# Nanobody design against Thermotoga maritima glucokinase

Target, glucokinase (glk) from Thermotoga maritima: MPKLKLIGVDLGGTTFSVGLVSEDGKILKKVTRDTLVENGKEDVIRRIAETILEVSDGEEAPYVGIGSPGSIDRENGIVRFSPNFPDWHNVPLTDELAKRTGKKVFLENDANAFVLGEKWFGAGRGHDHIVALTLGTGIGGGVVTHGYLLTGRDGIGAELGHVVVEPNGPMCNCGTRGCLEAVASATAIRRFLREGYKKYHSSLVYKLAGSPEKADAKHLFDAARQGDRFALMIRDRVVDALARAVAGYIHIFNPEIVIIGGGISRAGEILFGPLREKVVDYIMPSFVGTYEVVASPLVEDAGILGAASIIKERIGG

Starting nanobody, numbered sequentially along the chain: EVQLVESGGGLVQPGGSLRLSCAASGFTFSYYDMYWVRQAPGKGLEWVSEISTDSGYTKYPDSVKGRFTISRDNAKNTLYLQMNSLRPEDTAVYYCAREEYDWESGEYTPDYRGQGTLVTVSS

Computed backbone of the complex, before any changes:
């Protein structure tokens, strides 16, 4: 029997990507387009549908998985709202795309799609109890427990980036203080680096970046590897925040594996070494040795693979 | 809740010395630059000293430079101000303050402060 191909759509506010994916997670073709949200939702939906058809031309690919930012109704395939799409209110995305493509379309939140991508194609393979974080502009998270995606009563569960890790800490865009996202995201790191320039302008971070406005997580970790005092101070704050959050997830979910993706996870052992050590400081002794903390292997492909994995989750494989 | 509890104030003669302490709790003290500010009777708040998280940077206005020394002990969550050669114009309520990042403006301000400790320099 010929193997079916999977179509993954990684929908973002700036760009969207559509990938043709083999059943074992190999990306066979990928097309990226500007989302052009300002042109209106009909234009966005039309261009996604056109791209789906382009990517799948000549292929046996009857199913589409879509990872979307924001609040979604996964049962009915509706995007309720998203900050990335200000004019989107209860958009029947799967129905609109099915009409235009002739394909069966499944929708999931982008952070939940990430943990599903890890379950089906990444470091979560063979595990029924997975916690996943993506450390990017914000912090998204997802949980698989007993082999199933954790969604909560209203489908909005597993907001892992919004656990409070610094009491009375930095303000978060969600309206609270000290969320993991407010300390450990790429945005948080850029903010710390911009704020620190007045007092730490001699730091290697700024030499590597060329200016405080250009300083980012890459410059932070490069400087930290070279022993820069200011870079290590910020790295330690990020590690402590992550360790506190991960310890909480370990206690609540008893996971086999904690997977950390997104751009910041590319820092490697300058981040993961101290993180693994610090987690032990915050967990009950009974949890020592019950979990692994690893970088996501999916890297750039995580969005498309996450979206494609929705298909595997909904139809069993 | 952020708590900053100042102590060590009192009455002292001109030329005398005092050491103020500030006990911090409710936040990760070592992550924040700290300040001393003061308010003389009928006056606004005046910045008195600033210290970075690692004590590698300190700053003083000309009015107190050379007489006051800020320090911190991150292991004890405590901020200090050593005040020497005190003058009658140093009479004020002294507050320790934590730097606050205002997300809306994108700037730090010293918005958190304690109840203060009164320093009176008088014959």
């Amino acid at each position: 029997m010929p193997k079916l191909k999977l179509i993954g759509v990684d929908l973002g506010g700036t760009t969207f990507s559509v990938g043709l994916v083999s059943e074992d997670g190999k990306i066979l073709k990928k097309v990226t387009r500007d989302t052009l949200v300002e042109n209106g939702k009909e234009d966005v939906i039309r261009r996604i549908a056109e791209t789906i058809l382009e990517v799948s031309d000549g292929e046996e690919a009857p199913y589409v998985g879509i990872g979307s930012p924001g609040s979604i109704d996964r049962e009915n395939g509706i995007v309720r709202f998203s900050p990335n799409f200000p004019d989107w209110h209860n958009v029947p995305l799967t129905d609109e795309l099915a009409k235009r493509t002739g394909k069966k379309v499944f929708l999931e939140n982008d952070a939940n799609a990430f943990v599903l991508g890890e379950k089906w194609f990444g470091a979560g393979r063979g595990h029924d109890h997975i916690v996943a974080l993506t450390l990017g502009t914000g912090i998204g998270g997802g949980v698989v427990t007993h082999g199933y995606l954790l969604t909560g009563r209203d489908g909005i569960g597993a907001e892992l980036g919004h656990v409070v890790v610094e009491p009375n800490g930095p303000m978060c865009n969600c309206g609270t203080r000290g969320c993991l996202e407010a300390v450990a995201s790429a945005t948080a790191i850029r903010r710390f680096l911009r704020e620190g320039y007045k007092k730490y302008h001699s730091s290697l971070v700024y030499k590597l970046a060329g200016s405080p406005e250009k300083a980012d997580a890459k410059h932070l970790f490069d400087a930290a590897r070279q022993g820069d005092r200011f870079a290590l101070m910020i790295r330690d704050r990020v590690v402590d925040a992550l360790a506190r959050a991960v310890a909480g997830y370990i206690h609540i979910f008893n996971p086999e594996i904690v997977i950390i993706g997104g751009g910041i996870s590319r820092a490697g052992e300058i981040l993961f070494g101290p993180l693994r050590e610090k987690v032990v400081d915050y967990i009950m002794p009974s949890f020592v040795g019950t979990y692994e903390v690893v970088a996501s292997p999916l890297v750039e492909d995580a969005g498309i693979l996450g979206a494609a994995s929705i298909i595997k989750e909904r139809i069993g494989g | 809740e952020v708590q900053l509890v100042e102590s060590g104030g009192g009455l002292v003669q001109p030329g005398g010395s005092l050491r103020l302490s500030c006990a911090a709790s409710g936040f990760t003290f070592s992550y924040y630059d700290m300040y001393w500010v003061r308010q003389a009777p009928g006056k606004g708040l005046e910045w008195v000293s600033e210290i970075s998280t690692d004590s590698g940077y300190t700053k003083y206005p000309d009015s107190v430079k050379g007489r006051f020394t800020i320090s911190r002990d991150n292991a004890k969550n405590t901020l200090y101000l050593q005040m020497n050669s005190l003058r009658p114009e140093d009479t004020a309520v002294y507050y320790c303050a934590r730097e606050e990042y205002d997300w809306e403006s994108g700037e730090y301000t010293p918005d958190y402060r304690g109840q203060g400790t009164l320093v009176t320099v008088s014959s």

All structures and effects on binding come from a model's assessment of the predicted interface, and none is measured.

## 1. G26I and S52Y

Mutating the nanobody with G26I in CDR1 and S52Y in CDR2 is computed to be unfavorable. Both add bulk, but neither this variant nor the starting design is placed reliably on the target, so contacts cannot explain the result. The starting design remains the running best.

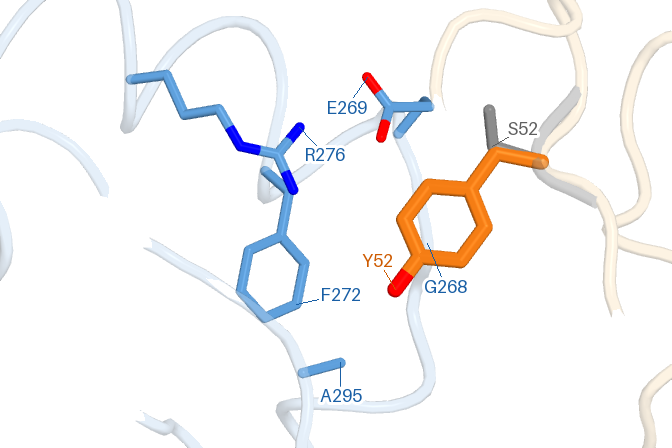
S52Y near target E269, F272 and R276, with the old binder overlaid on the new pose, the old side chain gray, the new one orange and target residues blue. The close-ups each come from a single predicted structure, whose polar contacts are dashed; the discussion ignores those that don't recur across predictions.

## 2. Y31S, E100S and P110F

With Y31S in CDR1 and E100S and P110F in CDR3, predicted binding is reduced. The variant gives up an aromatic ring and a negative charge, and replaces a rigid proline with phenylalanine. Its placement is still too uncertain to interpret, and the mutations are dropped.

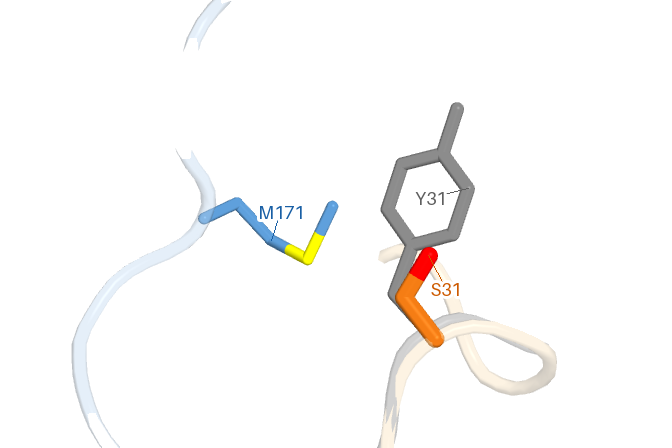
Y31S near target M171, with the old binder overlaid on the new pose.

## 3. Y31W

On its own, Y31W in CDR1 is computed to be unfavorable. Tryptophan offers a broader ring than tyrosine, but there is no dependable binding mode in which to judge its fit. The starting design stays in place.

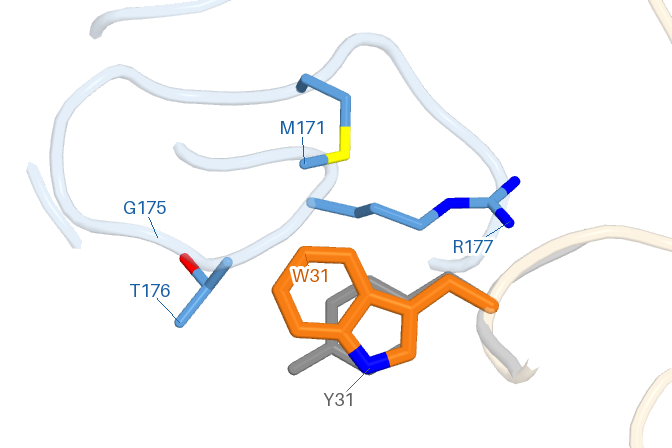
Y31W near target M171, T176 and R177, with the old binder superimposed on the new pose.

## 4. T28I, S30R and T53I

Combining T28I and S30R in CDR1 with T53I in CDR2 greatly improves predicted binding, and this variant becomes the running best.

The nanobody now has a well-defined position. Its I28 rests against target E166 and P167 in a loop, while its I53 meets target M233 on a helix. Isoleucine keeps threonine's branching but has no hydroxyl to strip of water, which plausibly suits proline and methionine neighbors. Binder R30 forms a salt bridge with target D240, although it also lies near the positive target R244. No single mutation can be credited, since they arrive together.

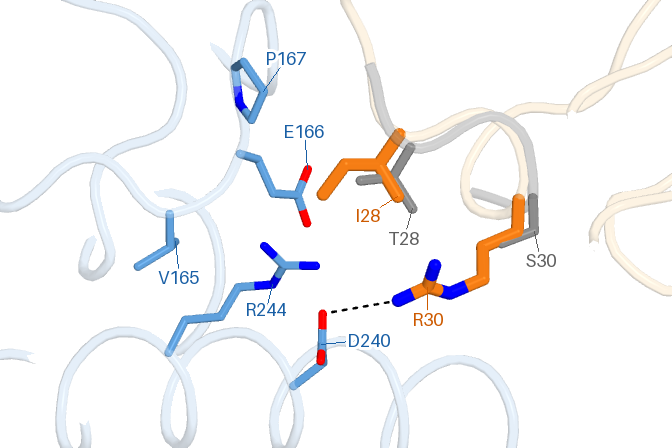
T28I and S30R with target E166, P167, D240 and R244.

## 5. F27S, I28N, E100D, Y101N and Y108K

Predicted binding is sharply reduced by F27S and I28N in CDR1 together with E100D, Y101N and Y108K in CDR3. None is kept.

In the running best, binder I28 lies against target E166 and P167, and binder F27 grazes target P167 and N168. Binder E100 pairs with target R177. Target E195 is brushed by binder Y101, while binder Y108 leans on it and hydrogen-bonds to its backbone. After mutation, the complex has no reliable arrangement. Losing so much nonpolar surface is a likely cause, though the individual effects cannot be separated.

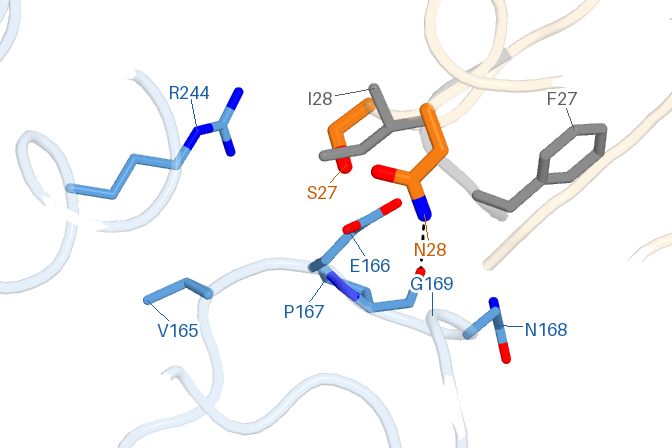
I28N and F27S beside target E166, P167 and N168.

## 6. G26H, Y57K and Y112Q

This variant carries G26H in CDR1, Y57K in CDR2 and Y112Q in CDR3, and is computed to be strongly unfavorable. Variant 4 remains the running best.

Beforehand, the backbone of binder G26 hydrogen-bonds to target N168, binder Y57 lies along target K199, and binder Y112 just reaches target R177. Afterward, the nanobody's position is uncertain. Lysine at 57 may be repelled by target K199, and histidine may disturb a backbone shape that glycine allows.

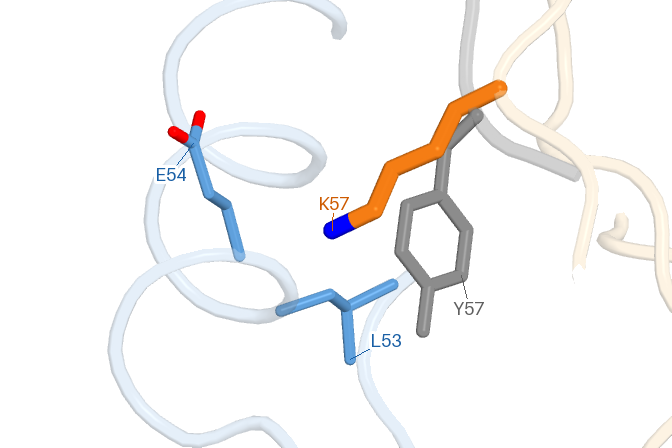
Y57K near target L53 and E54, with the old binder overlaid on the new pose.

## 7. Y31W, I53V, W103E, E104S and P110F

Y31W in CDR1, I53V in CDR2, and W103E, E104S and P110F in CDR3 together bring a large improvement in predicted binding. All pass into the new running best.

Binder Y31 had contacted target E166 and R237 and hydrogen-bonded to D240. The larger W31 covers target D236, R237 and D240, and its backbone hydrogen-bonds to R237. Binder Y32 also gains a hydrogen bond to that arginine, while binder R30 comes near the similarly charged target K278. Y31W alone is unfavorable in variant 3, so any benefit probably depends on the surrounding mutations.

Binder E103 keeps tryptophan's contact with target R191 and adds salt bridges to R191 and R194, a sensible match for this basic patch. Binder V53 still meets target M233, and binder positions 104 and 110 have no stable target contact before or after. The contacts point to positions 31 and 103, without isolating either.

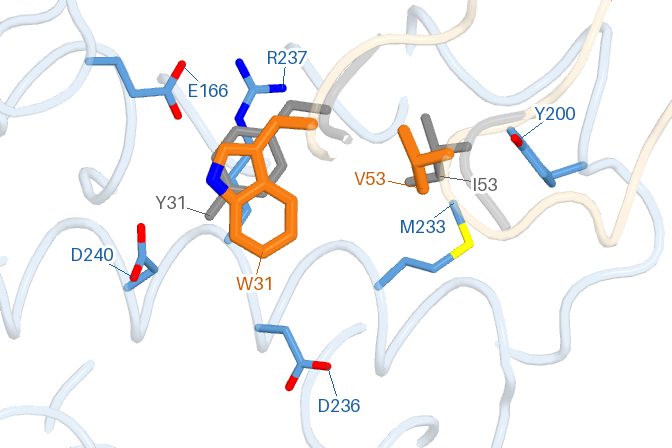
Y31W and I53V with target M233, D236, R237 and D240.

## 8. V53M, S104E and S105T

Predicted binding is essentially unchanged by V53M in CDR2 with S104E and S105T in CDR3, so variant 7 is retained. Methionine touches target M233 as valine does, and neither CDR3 position engages the target steadily. Elsewhere, binder Y112 settles against target R177, but binder Y35 loses its hydrogen bond to target K199 and binder E103 its salt bridge to target R194.

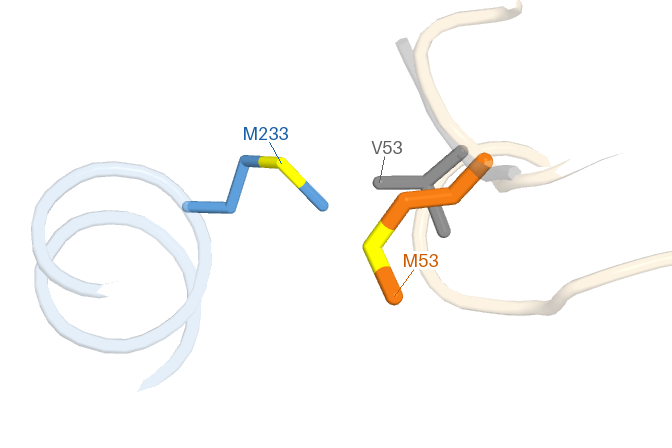
V53M beside target M233.

## 9. V53I, K59E and Y112H

V53I and K59E in CDR2, plus Y112H in CDR3, are computed to be about neutral and are not adopted. Isoleucine preserves the hydrophobic contact with target M233, binder position 59 has no steady partner with either charge, and H112 gives up tyrosine's faint contact with target R177. Binder Y108 gains contact with target K198, perhaps offsetting the loss of binder E50 and Y57 as partners of target K199.

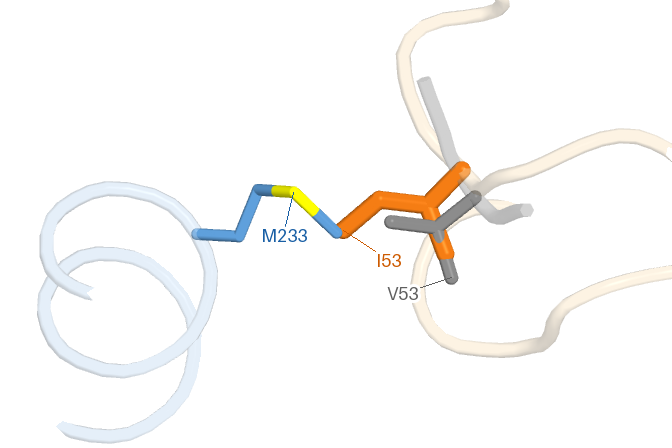
V53I beside target M233.

## 10. E100Q

The single CDR3 mutation E100Q leaves predicted binding about the same, and the running best keeps E100. The neutral amide loses the salt bridge to target R177. Meanwhile, binder D54 comes against target R229, and binder Y57 shifts from target K199 onto Y200 while hydrogen-bonding to the K199 backbone. Either the salt bridge contributes little or these adjustments compensate.

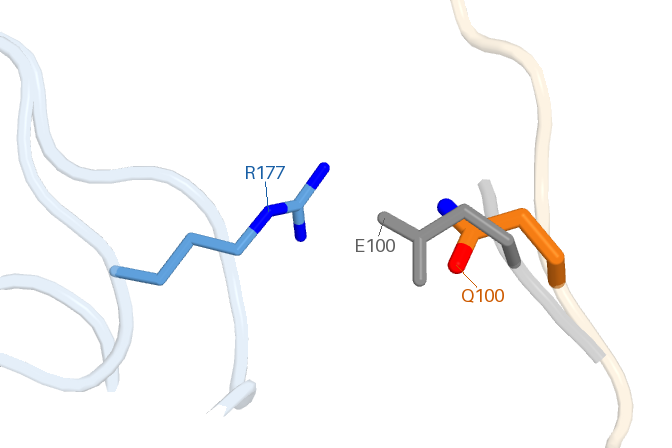
E100Q with target R177.

## 11. V53T, E100D and G106D

With V53T in CDR2 and E100D and G106D in CDR3, predicted binding is probably reduced, and the variant is set aside.

Threonine still contacts target M233, but substitutes a hydroxyl for a valine methyl, which may suit that nonpolar neighbor less well. The shorter binder D100 only skims target R177, losing the salt bridge, and binder position 106 still has no lasting contact. Binder E103 also loses its bridge to target R194, although binder D54 and Y108 gain contacts with target R229 and K198, respectively.

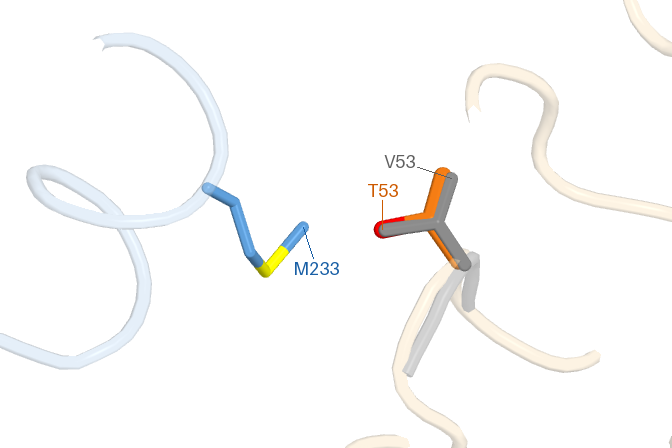
V53T beside target M233.

## 12. V53M, K59E, S104E and S105T

The CDR2 mutations V53M and K59E, joined by S104E and S105T in CDR3, are computed to be slightly favorable. This becomes the running best.

Binder M53 takes over valine's contact with target M233, while the other mutated positions have no consistent target partner. Only K59E distinguishes this variant from variant 8. It might help through long-range attraction to a basic target surface, but it brings no net gain in variant 9, and direct contacts do not explain the small improvement.

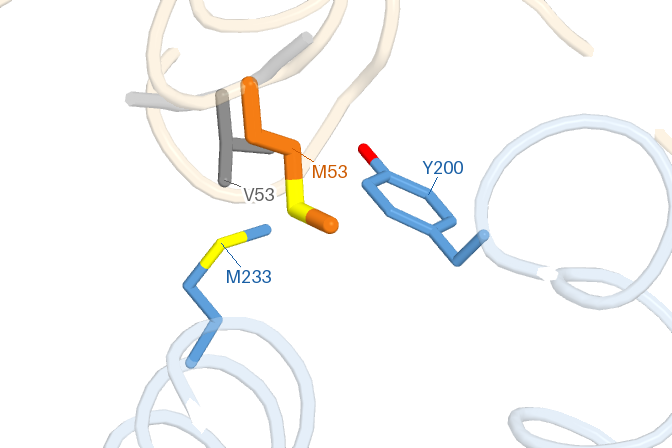
V53M with target Y200 and M233.

## 13. D54L

D54L in CDR2 reduces predicted binding, so aspartate stays. Binder D54 forms a salt bridge with target R229 and touches M233, whereas leucine nestles among target Y200, F230 and M233 without the charge pair.

The effects spread. Binder G106 and E107 engage target K198, and binder W31 reaches target M233. However, binder E103 loses its bridge to target R191, and binder I28 and D33 lose packing against target P167 and K199, respectively. The added nonpolar contact apparently does not repay the lost salt bridges and the rearrangement.

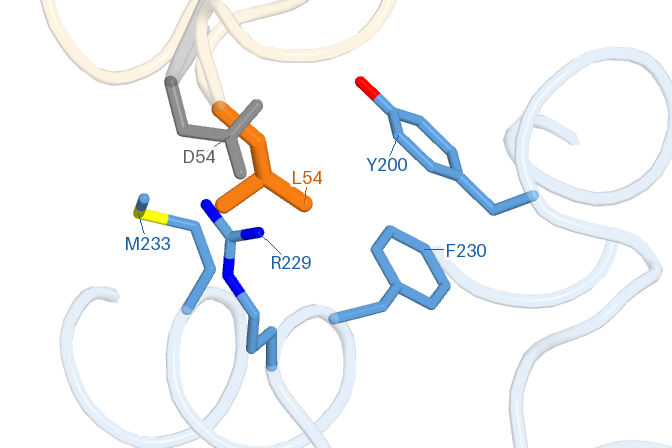
D54L among target Y200, R229, F230 and M233.

## 14. E100D and Y101R

Pairing E100D with Y101R in CDR3 is computed to be slightly unfavorable, and neither is kept. Locally little changes: binder D100 maintains the salt bridge to target R177, and R101 rests on target E195 as the tyrosine does. The cost may lie in CDR1, where binder R30 and W31 lose their salt bridge and packing with target D240. That could outweigh the new contacts of binder E50 with target K198 and binder M53 with target Y200.

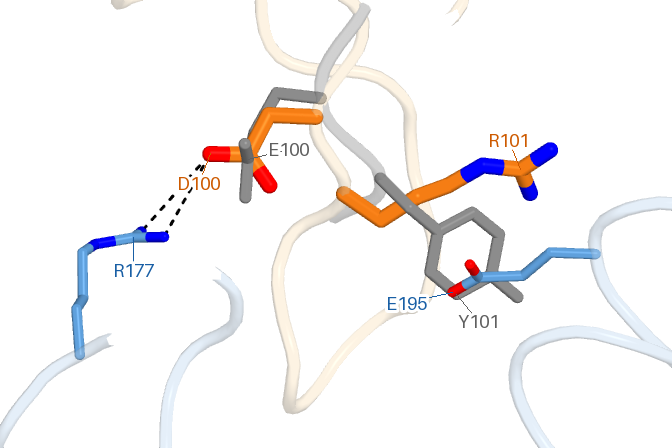
E100D and Y101R with target R177 and E195.

## What the target wants from a binder

Variant 12 is the best overall, with predicted binding far improved over the start and a confidently modelled interface. It carries T28I, S30R, Y31W, T53M, K59E, W103E, S105T and P110F.

Final sequence: EVQLVESGGGLVQPGGSLRLSCAASGFIFRWYDMYWVRQAPGKGLEWVSEISMDSGYTEYPDSVKGRFTISRDNAKNTLYLQMNSLRPEDTAVYYCAREEYDEETGEYTFDYRGQGTLVTVSS

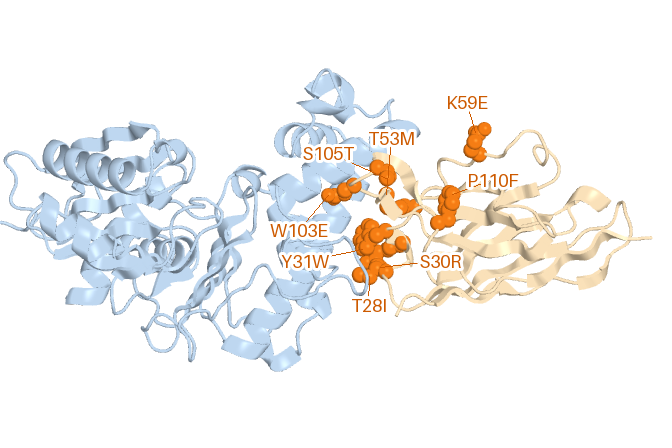
The final complex, with the target pale blue, the binder pale orange and side chains that differ from the start as orange spheres.

The predictions favor nonpolar contacts surrounded by complementary charges. On the binder, that means isoleucine at 28 against target P167, and valine, isoleucine or methionine at 53 against target M233. In that setting, binder R30 and W31 suit the helix around target D240, although these preferences come from combined mutations.

Acidic binder residues meet the target's basic ones: D54 pairs with target R229, E103 with target R191, and D33, E50 and E99 with target K199. The evidence for aspartate at 54 is the most direct, whereas the charge at binder position 100 appears dispensable.

The predictions disfavor leucine at binder position 54. With less certainty about each position, they also argue against polar replacements at 28 and 53, replacing G26, and stripping the aromatic rings from 27, 57, 101 and 108.